# Editing an antibody against the KIAA0319 PKD domain

The target is a PKD domain of the human dyslexia-associated protein KIAA0319: RARAGGRHVLVLPNNSITLDGSRSTDDQRIVSYLWIRDGQSPAAGDVIDGSDHSVALQLTNLVEGVYTFHLRVTDSQGASDTDTATVEVQPD

The starting binder is an antibody Fv: VH: QVQLQESGPGLVKPSQTLSLTCSFSGFSLSSSNQVVGWIRQPSGKGLEWLAHIKSNGDKNYNPSLKSRLTISKDTSKNQVSLKITSVTAADTAVYFCAHRFHQDRYYDYWGQGTLVTVSS VL: DIQMTQSTSSLSASVGDRVTITCRASQSIDMYLNWYQQKPGKAVKLLIYYTDFLQSGVPSRFSGSGSGTDYTLTISSLQQEDFATYFCQQSLELPWTFGQGTKLEIK

Modelled complex:
Amino acid sequence: RARAGGRHVLVLPNNSITLDGSRSTDDQRIVSYLWIRDGQSPAAGDVIDGSDHSVALQLTNLVEGVYTFHLRVTDSQGASDTDTATVEVQPD
Amino acid sequence: QVQLQESGPGLVKPSQTLSLTCSFSGFSLSSSNQVVGWIRQPSGKGLEWLAHIKSNGDKNYNPSLKSRLTISKDTSKNQVSLKITSVTAADTAVYFCAHRFHQDRYYDYWGQGTLVTVSS
Amino acid sequence: DIQMTQSTSSLSASVGDRVTITCRASQSIDMYLNWYQQKPGKAVKLLIYYTDFLQSGVPSRFSGSGSGTDYTLTISSLQQEDFATYFCQQSLELPWTFGQGTKLEIK
Repeated sequence: RARAGGRHVLVLPNNSITLDGSRSTDDQRIVSYLWIRDGQSPAAGDVIDGSDHSVALQLTNLVEGVYTFHLRVTDSQGASDTDTATVEVQPD
Repeated sequence: QVQLQESGPGLVKPSQTLSLTCSFSGFSLSSSNQVVGWIRQPSGKGLEWLAHIKSNGDKNYNPSLKSRLTISKDTSKNQVSLKITSVTAADTAVYFCAHRFHQDRYYDYWGQGTLVTVSS
Repeated sequence: DIQMTQSTSSLSASVGDRVTITCRASQSIDMYLNWYQQKPGKAVKLLIYYTDFLQSGVPSRFSGSGSGTDYTLTISSLQQEDFATYFCQQSLELPWTFGQGTKLEIK
């Protein structure tokens, strides 16, 4: 079962955050984590190198707006599940 | 809104160099995380990825054409260019440029394409 | 290079039909599979990314599924504007490669 961490709020100039998928569970071993930016999210923001393929997604340089990220987890038998987290970035 | 438009010569003679320009708006290569790619489609055939250039200047080319391809950017003009040397009839195609973010493994916006015909 | 195969090059269907288009990769692509729609004279349009995520503005009648080497695009109730050519594309590794396309035609 994917667990992406739910809703987060940032207030500028704070523009970085880590989304933690470590609460994800499966009866089989989880072999991959993938974080996917929803297409309606703001186009800005940087993924720190490779973190979108790890249990924790590291984001920097976020701008005002609401970001939606999907966490897909895949187990050793190829089964997958998805959960969603949001980051709302508010102006100062 | 992201928009891209290709421009090219229309007709090129064999052995010459094909030069293409992608002009875009709605994003800038001065911003981090931007990528422009080139994809082509011969008449009645599938799509072939050619190259991309990232806002940081990093480039990748399709290995099957790498020796003939050069991709470059002009950040101040919002343009990306592609050159293909030593063209043959096999290079006749519609050429597209397309946008993505470097973390996204898909092209979200494409131009309408420009036809280039290689003919003597 | 990873080869992408769409075994059906042309498919005839009527408005209202459920249509399934298949795509096979020469090796596992770990769900890094995107679907694009192309109409003559128009920009190519992204429909689905990473197997089953719907791009913004794409009608919910489009869906994707698959894993490993085998992937599908489904249109649950075909509309007149859906007659087009559909391409799958792997984005696991460069060079990113496309299927040959499946042209969906009116019956």

The site includes strand residues of the target, among them L34, W35, I36, R37, H70 and R72, and loop residues D38 to Q40, A43 to V47, D52 and H53. Numbering is sequential along each chain and follows no antibody scheme. All structures and binding effects here are inferred by computation, and none has been measured. Each variant is made from the best design so far, called the reference, and compared with it.

1. What does light-chain F53->Y do in CDR-L2? The starting design has no reliable placement on the target, so the phenylalanine's contacts are unknown. The edit is predicted to destabilize the complex and is dropped. Tyrosine adds only a hydroxyl, but the variant cannot be placed either, which leaves the cost unexplained.

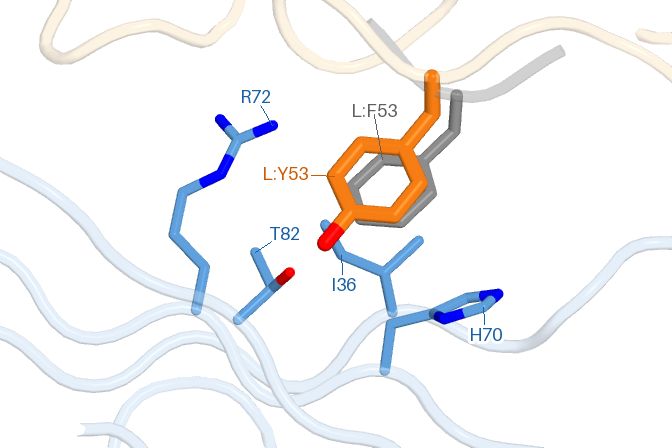
Light-chain F53->Y, with the old side chain in gray, the new one in orange, and target I36, H70, R72 and T82 in blue. Dashes in these pictures mark polar contacts in a single prediction; only those that persist from model to model count as bonds in the text.

2. How does heavy-chain F101->I + R105->G fare? Both residues lie in CDR-H3, with no partners that can be assigned. Predicted affinity is about the same, and the reference stands. The pair removes an aromatic ring and a positive charge without settling the binding mode, and the effect of each edit cannot be separated.

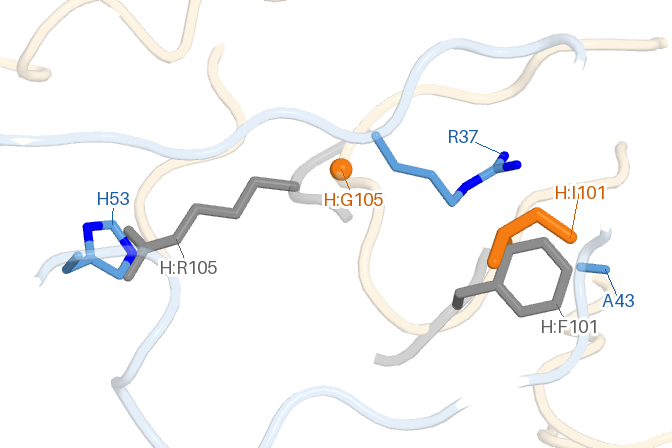
Heavy-chain F101->I + R105->G, with target R37, A43 and H53.

3. What follows from light-chain Y32->H + Y49->H? The first tyrosine is in CDR-L1 and the second in the framework, and what they touch is uncertain. The variant is expected to be a weaker binder and is set aside. Histidine offers less hydrophobic surface than tyrosine, but without a dependable structure that reason is a guess, and either edit could be responsible.

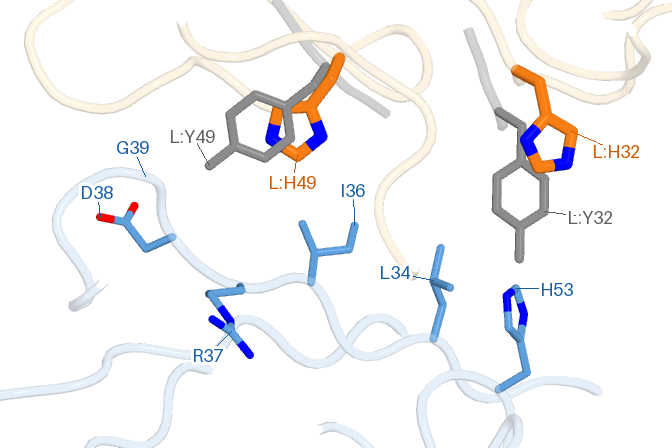
Light-chain Y32->H + Y49->H, with target L34, I36, R37, D38, G39 and H53.

4. What happens with heavy-chain R105->T alone? This CDR-H3 arginine, whose surroundings are unresolved, gives way to a short, neutral, branched side chain. Predicted affinity falls, so arginine stays. The variant has no trustworthy geometry to show whether length or charge matters more.

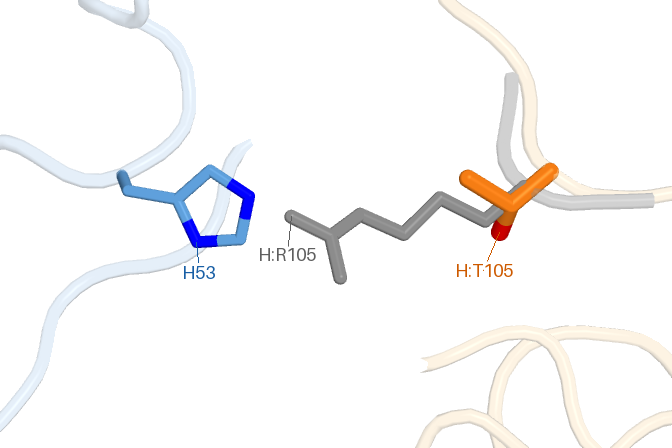
Heavy-chain R105->T, with target H53.

5. Does light-chain Q55->H make a difference? The glutamine belongs to CDR-L2 and cannot be assigned a partner. Predicted binding is essentially unchanged, and the edit is not kept. Exchanging one polar side chain for another leaves the antibody's placement as uncertain as before.

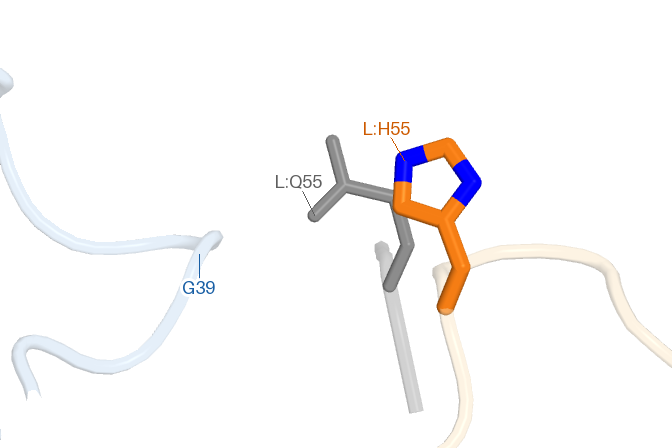
Light-chain Q55->H, with target G39.

6. What comes of heavy-chain Q34->R + light-chain L92->R? The old residues sit in CDR-H1 and CDR-L3, again with unknown contacts. The pair is predicted to stabilize the complex, and this variant becomes the reference. The antibody now takes a defined position on the target. Yet heavy-chain R34 only grazes target A43, and light-chain R92 makes no consistent contact. Direct contacts therefore do not explain the gain, and this comparison cannot credit either arginine alone.

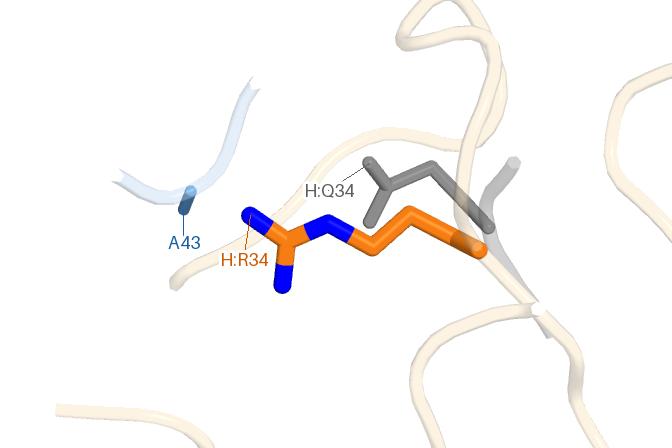
Heavy-chain Q34->R, with target A43.

7. What does heavy-chain F101->I do by itself in this new background? The phenylalanine rests against target A43. Predicted affinity rises sharply, and the edit is carried forward. Isoleucine packs against the same alanine, while nearby heavy-chain Q103 gains a hydrogen bond to the backbone of target W35. A smaller hydrophobic side chain may let CDR-H3 sit closer to the strand. The same edit brings no gain in variant 2, where heavy-chain R105 is also changed and the two new arginines are absent, so its value appears to depend on context.

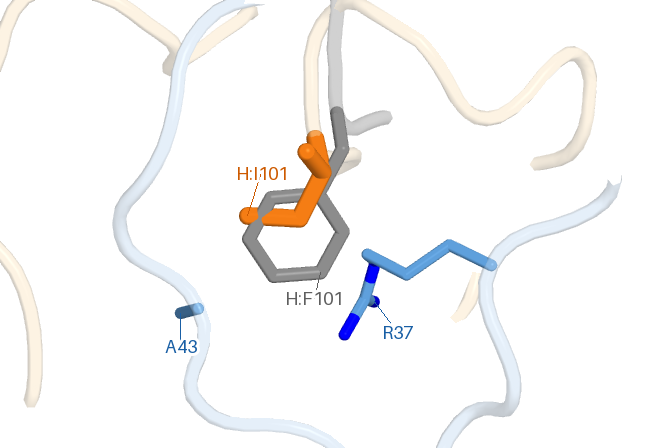
Heavy-chain F101->I, with target R37 and A43.

8. How does the complex respond to heavy-chain D104->Y? This CDR-H3 aspartate forms a salt bridge with target R37. The variant is expected to be a much weaker binder and is discarded. The antibody can no longer be placed with confidence. Tyrosine removes the negative charge and adds a bulky ring, so the likely cause is the loss of an anchoring charge pair, perhaps made worse by crowding.

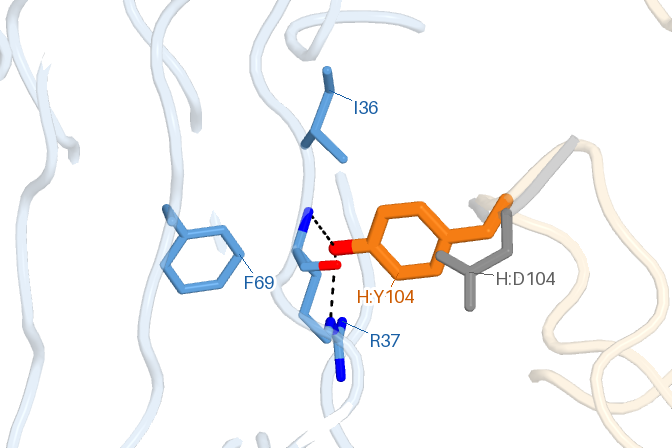
Heavy-chain D104->Y, with target I36, R37 and F69.

9. What is the effect of heavy-chain Q103->I? The glutamine hydrogen-bonds to the backbone of target W35 and lies against target V47 and D52. The edit is expected to reduce affinity slightly, so glutamine stays. Isoleucine keeps both packing partners and adds target R37, but its side chain cannot form a hydrogen bond. The extra packing may repay part of that loss.

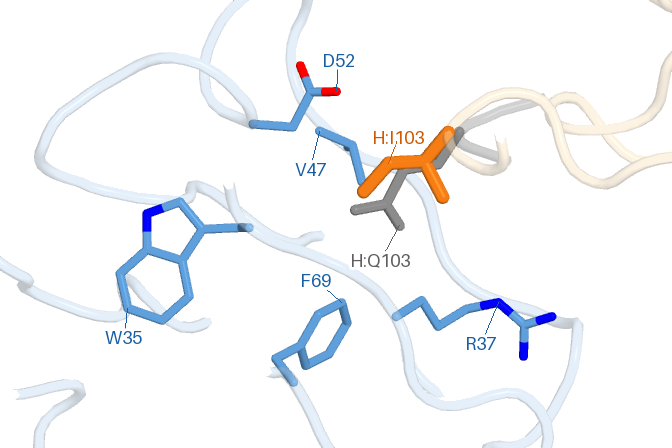
Heavy-chain Q103->I, with target W35, R37, V47, D52 and F69.

10. What about heavy-chain I101->D + Q103->I? In the reference, the isoleucine meets target A43, and the glutamine engages target W35, V47 and D52. The combination is predicted to diminish binding and is rejected. Heavy-chain D101 touches target R37 and bonds to the backbone of target A44, while heavy-chain I103 packs against target R37, A44 and V47. Other contacts appear, including a bond from heavy-chain H102 to the backbone of target G45. However, heavy-chain N33 loses its bonds to the target backbone at A43 and G45, and light-chain Y49 loses its bond at target G39. Since Q103->I alone costs little, the aspartate probably adds to the loss by shifting how the target loop is held.

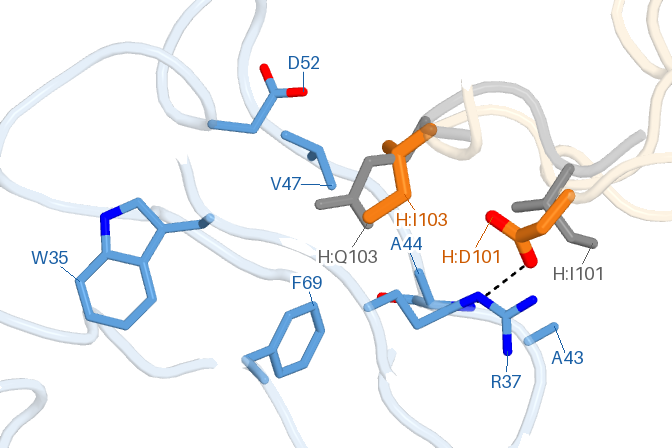
Heavy-chain I101->D + Q103->I, with target W35, R37, A43, A44, V47, D52 and F69.

11. How does heavy-chain R105->N turn out? The arginine only brushes target H53. Predicted affinity falls a little, and the reference is retained. Asparagine finds no lasting partner. Light-chain F53 picks up target T82, but heavy-chain Q103 loses its bond to the backbone of target W35. Together with the threonine result, this suggests that the arginine may help shape CDR-H3 even when it makes little contact itself.

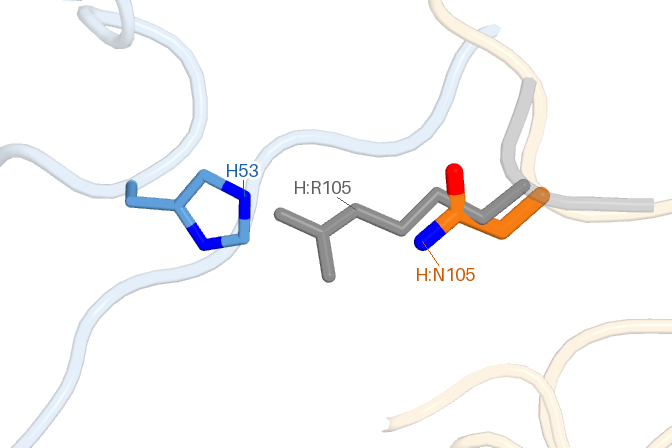
Heavy-chain R105->N, with target H53.

12. What results from heavy-chain R34->Q + light-chain Y32->E? The arginine has a marginal contact with target A43, while the tyrosine packs against target L34 and hydrogen-bonds to target H53. Predicted affinity holds roughly level, and the pair is not adopted. The restored glutamine has no persistent contact, and the glutamate touches both of the tyrosine's partners and keeps the hydrogen bond. Heavy-chain R105 now meets target H53 and forms a salt bridge with target D52, and light-chain D30 bonds to target S32. Against this, heavy-chain Q103 loses its bond to target W35. The edits may both be neutral, or they may cancel.

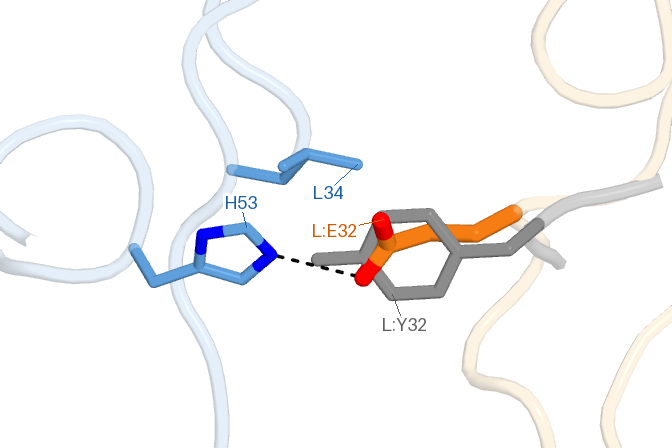
Light-chain Y32->E, with target L34 and H53.

13. Does heavy-chain S32->T matter? This CDR-H1 serine hydrogen-bonds to target D46. The variant is expected to bind about as well as the reference, which keeps its serine. Threonine makes the same bond, suggesting that the hydroxyl is the useful part and that the added methyl is simply tolerated.

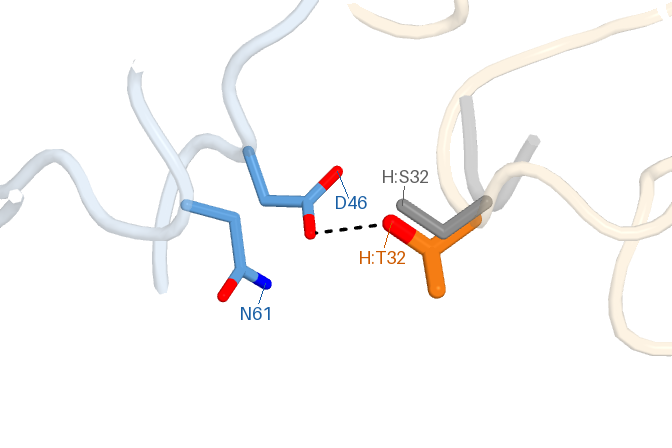
Heavy-chain S32->T, with target D46 and N61.

14. What does light-chain Y32->E do with heavy-chain R34 left in place? As before, the tyrosine lies against target L34 and bonds to target H53. The edit is predicted to boost binding and joins the reference. Glutamate gives up the leucine contact but keeps the bond to the histidine, and heavy-chain R105 now packs against that histidine too. A carboxylate may be the better hydrogen-bond partner here. This variant differs from variant 12 only at heavy-chain position 34, so the arginine there appears to contribute despite its scant contact.

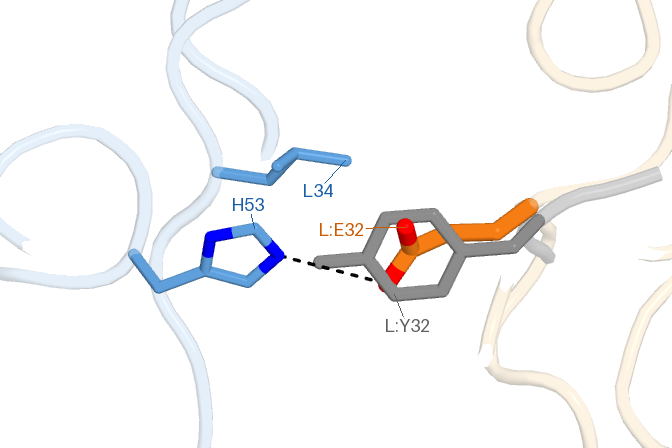
Light-chain Y32->E, with target L34 and H53.

15. How does heavy-chain H102->T compare? This CDR-H3 histidine has no regular partner on the target. Predicted affinity hardly moves, and the edit is left out. Threonine has no such partner either, which fits a position that contributes little directly to the interface.

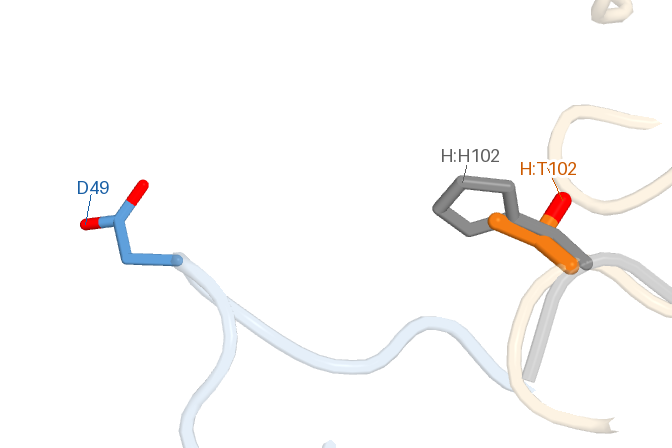
Heavy-chain H102->T, with target D49.

16. What happens when light-chain M31->G removes a CDR-L1 side chain? The methionine leans on target R72. The modelled complex is about as stable as before, and methionine is retained. Glycine hydrogen-bonds to the same arginine through its backbone, and light-chain E32 gains packing against target H53. These contacts may make up for the missing side chain.

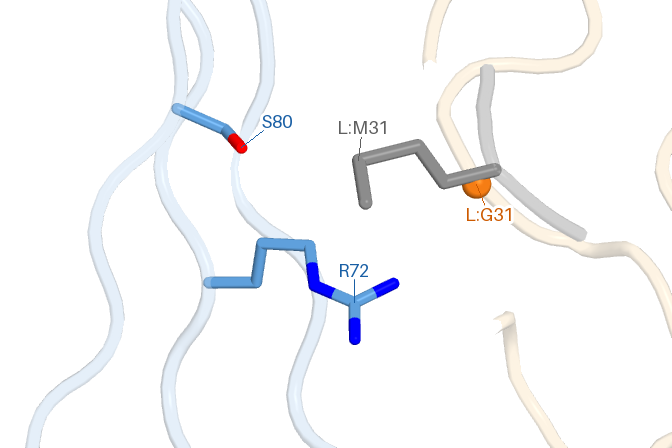
Light-chain M31->G, with target R72 and S80.

17. Where does heavy-chain R34->Q + I101->Y lead? Both old residues are near target A43, the arginine skimming it and the isoleucine packed against it. The pair is predicted to destabilize the complex and is dropped. Tyrosine still meets the alanine, while glutamine makes no sustained contact. Heavy-chain H102 gains contacts with target D46 and V47, and heavy-chain Q103 with target R37. However, the bonds from heavy-chain N33 and Q103 to the target backbone at G45 and W35 disappear, as does the packing of light-chain Y49 against target I36. A large ring may displace CDR-H3, in line with the earlier phenylalanine, but losing the arginine probably costs something too.

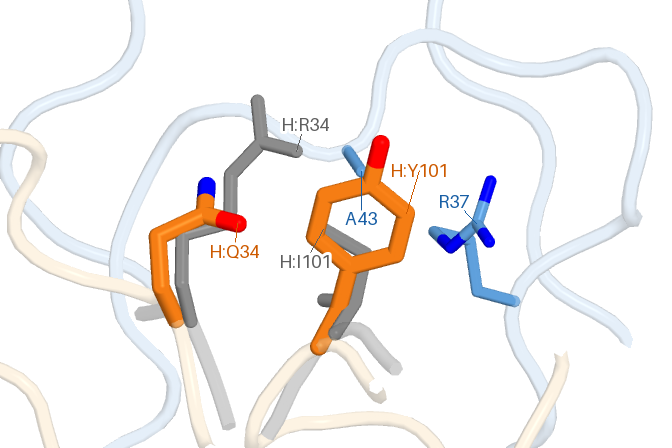
Heavy-chain R34->Q + I101->Y, with target R37 and A43.

18. What does light-chain T51->N change? This CDR-L2 threonine is only just within reach of target R72. Predicted binding stays much the same, and the reference stands. Asparagine is equally peripheral. Heavy-chain N33 gains packing against target G45, and light-chain E32 against target H53, so added contacts need not bring a predicted gain.

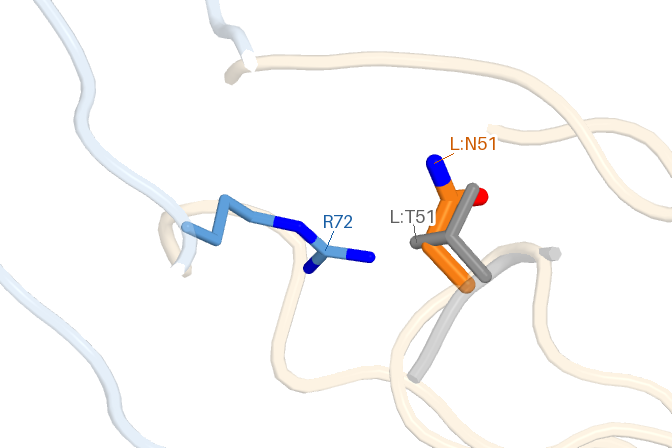
Light-chain T51->N, with target R72.

The best design overall is variant 14, which carries heavy-chain Q34->R + F101->I and light-chain Y32->E + L92->R. It is expected to be a much stronger binder than the starting antibody, although its modelled interface is only moderately certain.

Its sequence is: VH: QVQLQESGPGLVKPSQTLSLTCSFSGFSLSSSNRVVGWIRQPSGKGLEWLAHIKSNGDKNYNPSLKSRLTISKDTSKNQVSLKITSVTAADTAVYFCAHRIHQDRYYDYWGQGTLVTVSS VL: DIQMTQSTSSLSASVGDRVTITCRASQSIDMELNWYQQKPGKAVKLLIYYTDFLQSGVPSRFSGSGSGTDYTLTISSLQQEDFATYFCQQSRELPWTFGQGTKLEIK

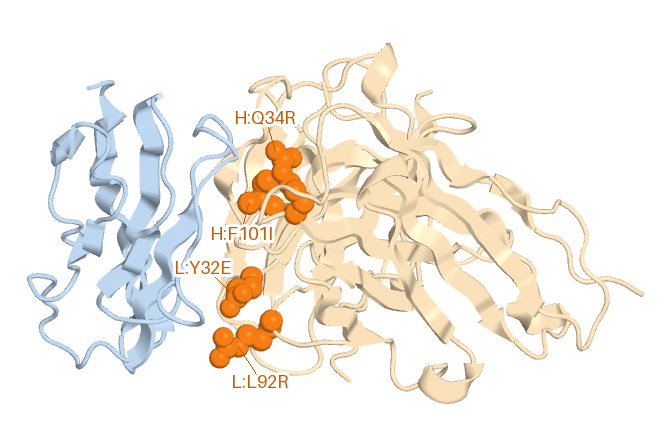
The whole final complex, with the target in pale blue, the binder in pale orange, and the side chains that differ from the start as orange spheres.

Against this target, the predictions favor a CDR-H3 with aspartate at heavy-chain 104 to pair with target R37 and a compact hydrophobic residue, isoleucine, at heavy-chain 101 against target A43. They more mildly prefer glutamine at heavy-chain 103, bonding to the backbone of target W35, and arginine at heavy-chain 105 beside target H53. In CDR-H1, heavy-chain N33 holds the target backbone at A43 and G45, and either serine or threonine at heavy-chain 32 supplies a hydroxyl for target D46. Heavy-chain R34 is favored for reasons the contacts do not reveal, while light-chain R92 is never tested alone.

On the light chain, the predictions favor glutamate at position 32 facing target H53. Light-chain Y49, Y50 and F53 form an aromatic patch over target L34, I36 and H70, flanked by light-chain D52 pairing with target R72 and light-chain D30 bonding to target S32. Of these, Y50 and the two aspartates are never edited, so their roles rest on the model alone. Light-chain positions 31 and 51 and heavy-chain position 102 tolerate the edits tried.

The predictions argue most strongly against trading heavy-chain D104 for a bulky neutral residue. They also disfavor an aromatic ring at heavy-chain 101 and, less certainly, an acid there or more polar rings in the light-chain patch. Edits that gain packing while giving up hydrogen bonds to the target's backbone tend to lower predicted affinity.